# Antibody replacements against a Paenibacillus DNA protection protein

The target is the DNA starvation/stationary phase protection protein from Paenibacillus sp. YN15.

Target sequence: MLKTDPRADLKPVLESLNQQVAEWTVLYMKWHHFHWYLTGENFFTLHEKFEQLYNEAALNLDELAERMLALDGAPASTLKECLSLAAVKEATGKESPDQMVESAWKDLEYIAGELSKGIELADEHKDDPTADMLTGLKGKVEKHIWMLKSYLK

Starting antibody Fv, with heavy (H:) and light (L:) chains each numbered sequentially: VH: EVKLVESGGDLVKPGGSLKLSCAASGFTFSDYWISWVRQTPDKRLEWVATILQDGSQDYYPDSVKGRFTISRDNAKNTLYLQMSSLKSEDTAMYYCARQDYRSRYSLDYWGQGTTVTVSS VL: DIELTQSPSSLTVTAGEKVTMSCKSSQSLENPSIRVNQLTWYQQKPGQPPKLLIYWDDTRYSGVPDRFTGSGSGRDFTLTISSVQAEDLAVYYCQNNVGILGTFGAGTKLELK

All structures and binding outcomes here are computed predictions, and none comes from an experiment.

Step 1. The replacement H:p.Tyr105Phe lies in CDR-H3, where the tyrosine hydrogen-bonds to the backbone of target Leu85. The variant is predicted to bind more tightly and becomes the working design. Phenylalanine, which lacks the hydroxyl, only grazes target Leu85. The hydrogen bond seems dispensable, perhaps because it does not repay the cost of stripping water from the hydroxyl.

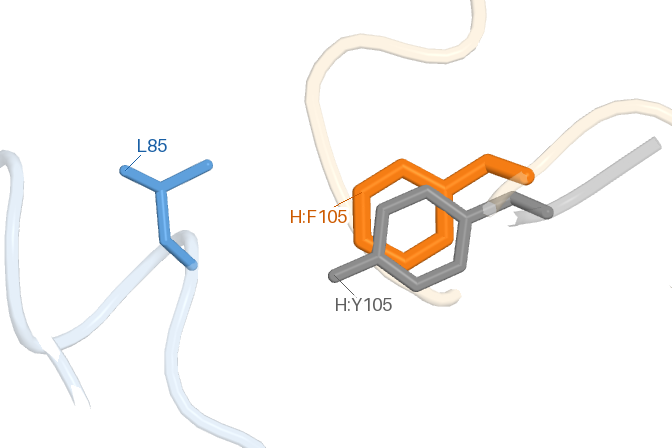
H:p.Tyr105Phe beside target Leu85, with the old side chain gray, the new one orange and the target blue. The close-ups each come from a single predicted structure, whose polar contacts are dashed; some don't hold up in repeat predictions, and the text doesn't count them.

Step 2. H:p.Gln57Ile + H:p.Arg102Lys changes two loops. In CDR-H2, H:Gln57 rests against target Lys89; in CDR-H3, H:Arg102 lies against target Leu121 and forms a salt bridge with target Glu124. Computed binding goes down, and neither replacement is kept. The isoleucine meets target Ala87 and Tyr110, while the lysine only brushes target Glu15, Leu121 and Glu124. Losing the salt bridge despite keeping the charge is a plausible cause, but the two effects cannot be separated.

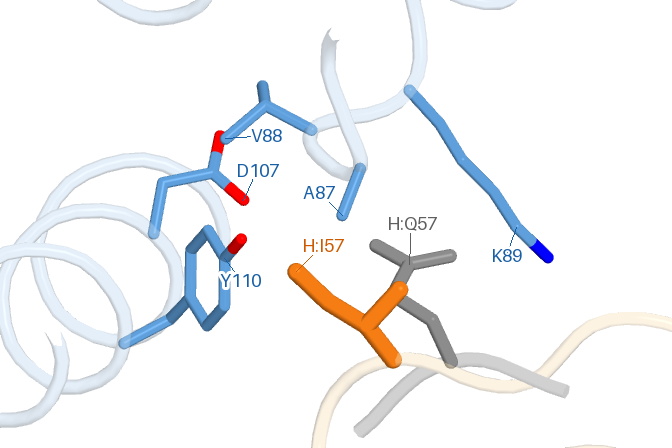
H:p.Gln57Ile among target Ala87, Lys89, Asp107 and Tyr110.

Step 3. L:p.Ser33Thr + L:p.Ile34Met alters neighbors in CDR-L1. L:Ser33 hydrogen-bonds to the backbone of target Ala74 through both its backbone and its side chain, and L:Ile34 sits against target Leu14 and Glu15. The pair is strongly disfavored by the calculation and is dropped. No reliable bound arrangement emerges, so new contacts cannot be read. Threonine's extra methyl or methionine's longer, flexible chain may disturb a close fit.

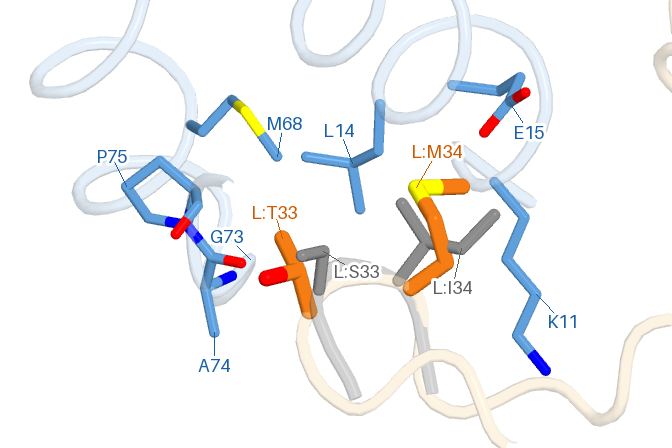
L:p.Ser33Thr + L:p.Ile34Met, overlaid on the working design's pose, near target Leu14, Glu15 and Ala74.

Step 4. H:p.Arg104Trp replaces a CDR-H3 arginine that contacts target Glu15 and Gln19, pairs with target Glu23 and hydrogen-bonds to the backbone of target Leu85. The variant is predicted to bind more weakly, so arginine stays. Tryptophan still contacts target Glu15 and Gln19, and its backbone bonds to that glutamate. However, the salt bridge and the bond to target Leu85 vanish, and H:Tyr101 loses its packing against target Leu121. This acidic patch probably suits a charged hydrogen-bond donor better than a bulky ring.

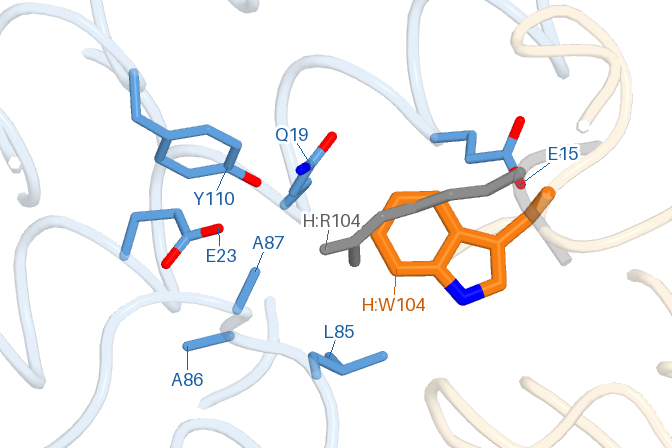
H:p.Arg104Trp with target Glu15, Gln19, Glu23 and Leu85.

Step 5. H:p.Arg102Asp reverses the charge of the residue touching target Leu121 and Glu124. Computed binding goes down sharply, and the working design is unchanged. The variant cannot be placed on the target with confidence. A short acidic side chain would be expected to forfeit the salt bridge and might repel target Glu124.

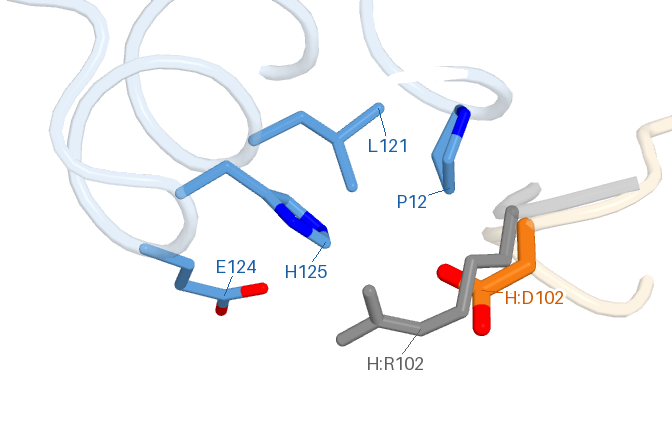
H:p.Arg102Asp with target Pro12, Leu121, Glu124 and His125.

Step 6. H:p.Asp54Asn neutralizes a CDR-H2 aspartate that makes only glancing contact with target Lys106 and Tyr110. The variant is predicted to bind much more tightly and is carried forward. Asparagine hydrogen-bonds to target Glu109 and the backbone of target Lys106, and nestles against target Tyr110. Elsewhere, H:Gln53 gains a bond to the backbone of target Tyr110, and L:Arg35 a salt bridge with target Asp72. The aspartate lies close to target Glu109 in the starting model, so the amide likely turns a repulsion into a hydrogen bond with little change in size.

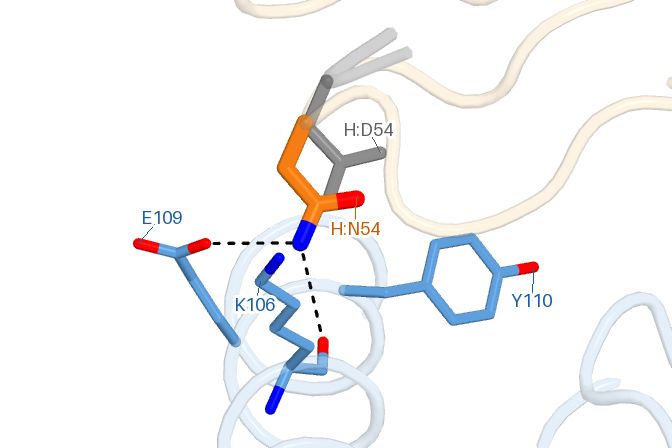
H:p.Asp54Asn beside target Lys106, Glu109 and Tyr110.

Step 7. H:p.Arg104Trp is now tried with H:Asn54 in place. The arginine still engages target Glu15, Gln19, Glu23 and Leu85. The calculation strongly disfavors the variant, which is set aside. This time there is no dependable model of the complex. Loss of arginine's polar contacts probably matters again, though the contacts do not explain why the penalty is larger.

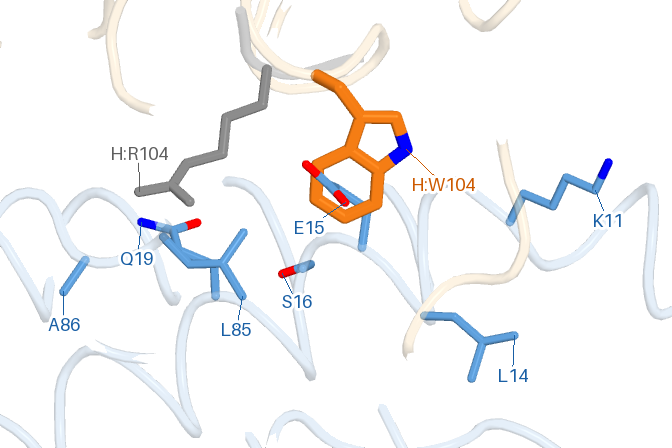
H:p.Arg104Trp, overlaid on the working design's pose, near target Glu15, Gln19 and Leu85.

Step 8. L:p.Ile100Lys puts a charge in CDR-L3, where isoleucine leans on target Ala87. Predicted binding is much weaker, and isoleucine is retained. Lysine hydrogen-bonds to the backbones of target Ser84 and Ala86, but the packing against target Ala87 is lost, as is a bond between H:Gln99 and target Lys117. The new bonds apparently cannot make up for placing a charged group where a nonpolar one fits.

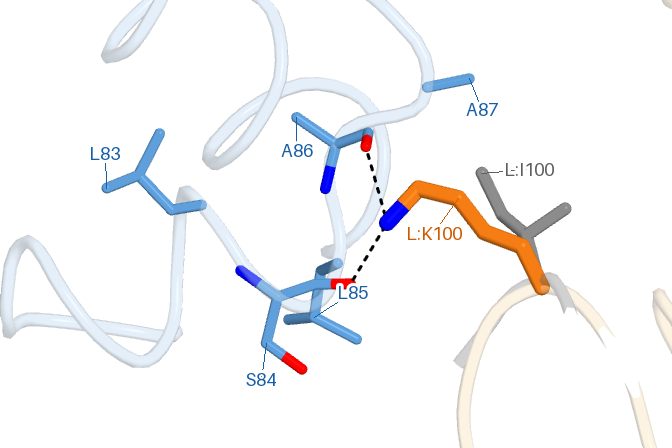
L:p.Ile100Lys alongside target Ser84, Ala86 and Ala87.

Step 9. H:p.Tyr59Ala shortens a CDR-H2 residue that lies across target Ala87 and Lys89 and hydrogen-bonds to the backbone of the former. Computed binding falls steeply, so the replacement is discarded. Alanine makes no lasting contact with the target. H:Gln53 also loses its bond to the backbone of target Tyr110, H:Asn54 its packing against that residue, and H:Gln99 its bond to target Lys117. These wider losses suggest that the large side chain helps seat the heavy chain.

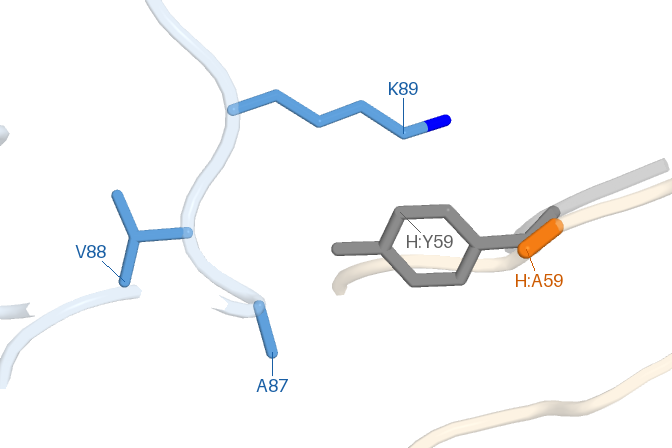
H:p.Tyr59Ala next to target Ala87, Val88 and Lys89.

Step 10. H:p.Asn54Gly removes the side chain that bonds to target Lys106 and Glu109 and touches target Tyr110. The variant is predicted to bind far more weakly, and asparagine stays. Glycine scarcely reaches those residues, and L:Arg35 loses its salt bridge. H:Asp31, H:Tyr32 and H:Tyr101 gain packing against target Gly113, Lys117 and Glu120, respectively, without compensating. Since glycine is also neutral, the benefit in step 6 probably depends on the amide's own contacts, although added loop flexibility could also hurt here.

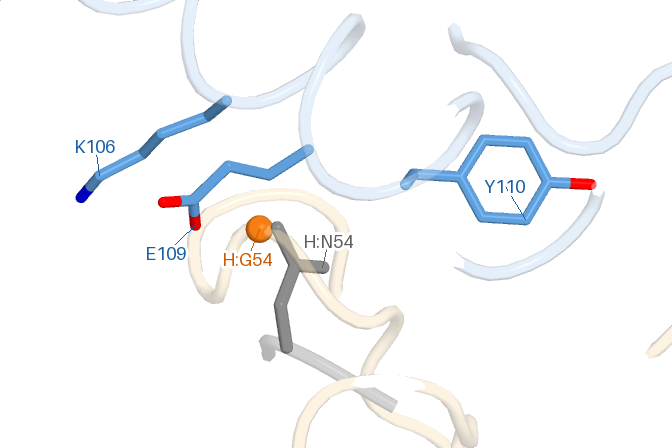
H:p.Asn54Gly with target Lys106, Glu109 and Tyr110.

Step 11. H:p.Tyr59Phe + H:p.Phe105Val changes two aromatic residues. H:Tyr59 has its backbone bond to target Ala87 and its packing against target Ala87 and Lys89, while H:Phe105 just skims target Leu85. Computed binding goes up, and both replacements enter the working design. H:Phe59 keeps the packing without the hydrogen bond, and H:Val105 has no persistent target contact. Read with step 9, this suggests that the ring is what matters at H:59. Neither replacement can be credited alone, and the contacts do not explain the gain.

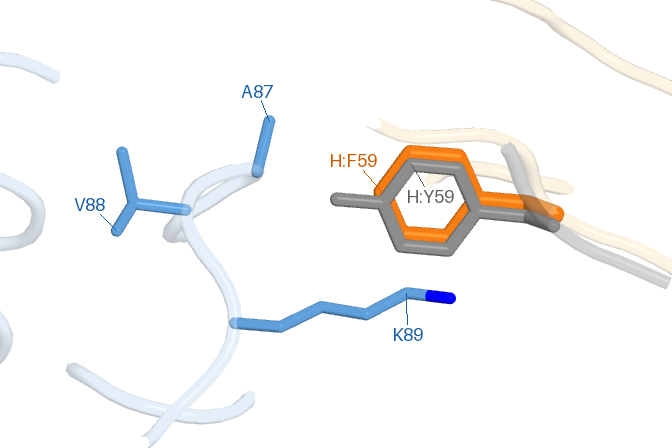
H:p.Tyr59Phe next to target Ala87, Val88 and Lys89.

Step 12. H:p.Arg102Asp is applied to the updated working design, whose arginine still meets target Leu121 and Glu124. It is disfavored by the calculation, less heavily than in step 5, and is not kept. Aspartate touches target Pro12 instead, while H:Tyr101 loses its hydrogen bond to target Glu120 and its packing against target Leu121. The arginine may therefore also hold its neighbor against this helix.

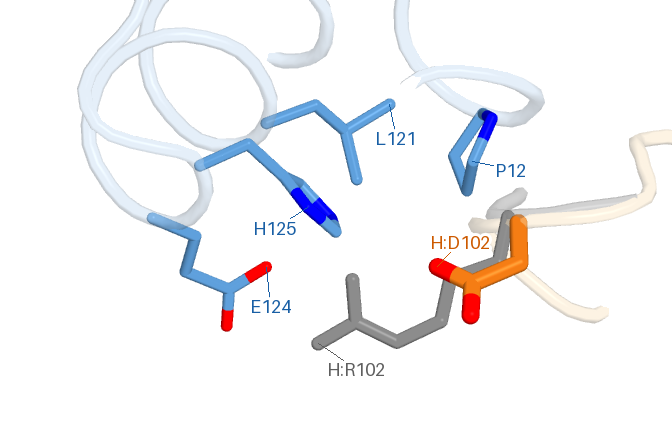
H:p.Arg102Asp near target Pro12, Leu121, Glu124 and His125.

Step 13. H:p.Arg102His puts a ring in place of the same arginine, which contacts target Leu121 and pairs with target Glu124. Predicted binding is weaker, so the working design stands. Histidine keeps the leucine contact and hydrogen-bonds to the glutamate, and H:Trp33 gains packing against target Glu114. A hydrogen bond from a mostly neutral ring seems an incomplete substitute for the salt bridge.

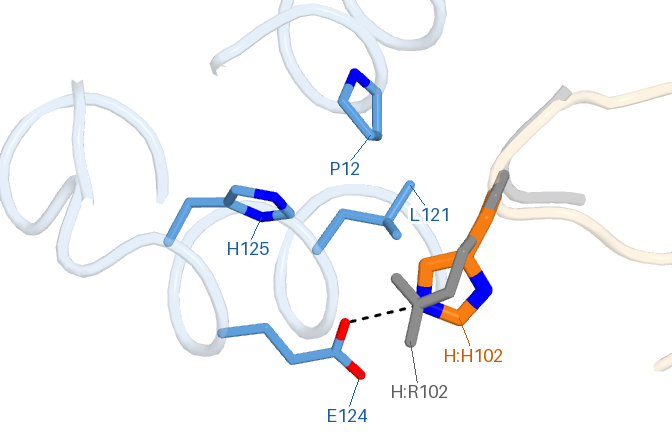
H:p.Arg102His with target Pro12, Leu121, Glu124 and His125.

Step 14. L:p.Val36Ile lengthens a CDR-L1 side chain resting against target Lys11. Computed binding is essentially unchanged, and valine remains. Isoleucine touches the same lysine, so its extra carbon appears to be tolerated without adding anything useful.

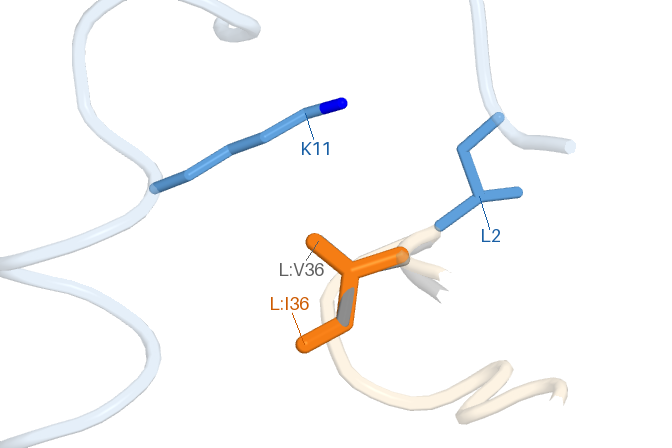
L:p.Val36Ile beside target Leu2 and Lys11.

The best design overall is the one from step 11. Relative to the start, it carries H:p.Asp54Asn + H:p.Tyr59Phe + H:p.Tyr105Val and is predicted to bind much more tightly, with a confidently modelled interface.

Final sequence: VH: EVKLVESGGDLVKPGGSLKLSCAASGFTFSDYWISWVRQTPDKRLEWVATILQNGSQDFYPDSVKGRFTISRDNAKNTLYLQMSSLKSEDTAMYYCARQDYRSRVSLDYWGQGTTVTVSS VL: DIELTQSPSSLTVTAGEKVTMSCKSSQSLENPSIRVNQLTWYQQKPGQPPKLLIYWDDTRYSGVPDRFTGSGSGRDFTLTISSVQAEDLAVYYCQNNVGILGTFGAGTKLELK

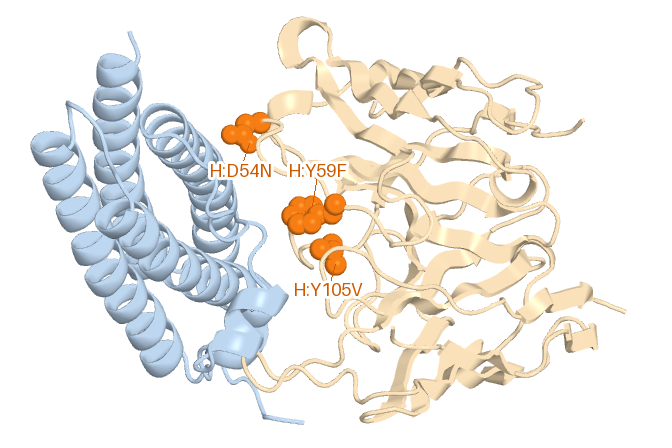
The whole final complex, with the target pale blue, the binder pale orange and the side chains that differ from the start as orange spheres.

Against this target, the predictions favor a binder that complements acidic helix surfaces. That means a neutral amide at H:54 beside target Glu109, arginine at H:102 for target Leu121 and Glu124, and arginine at H:104, whose salt bridge is with target Glu15 in the final model. Around the target loop bearing Ala87 and Lys89, they favor nonpolar packing from an aromatic ring at H:59 and isoleucine at L:100. H:Trp33, H:Leu52, H:Gln53, H:Tyr101 and L:Trp56 also carry the modelled interface, though no replacement tests them. H:105 appears to need no hydrogen bond, and L:36 accepts valine or isoleucine. The predictions disfavor aspartate or glycine at H:54, alanine at H:59, aspartate or histidine at H:102, tryptophan at H:104, lysine at L:100, and the paired replacements tried at H:57 and H:102 and at L:33 and L:34.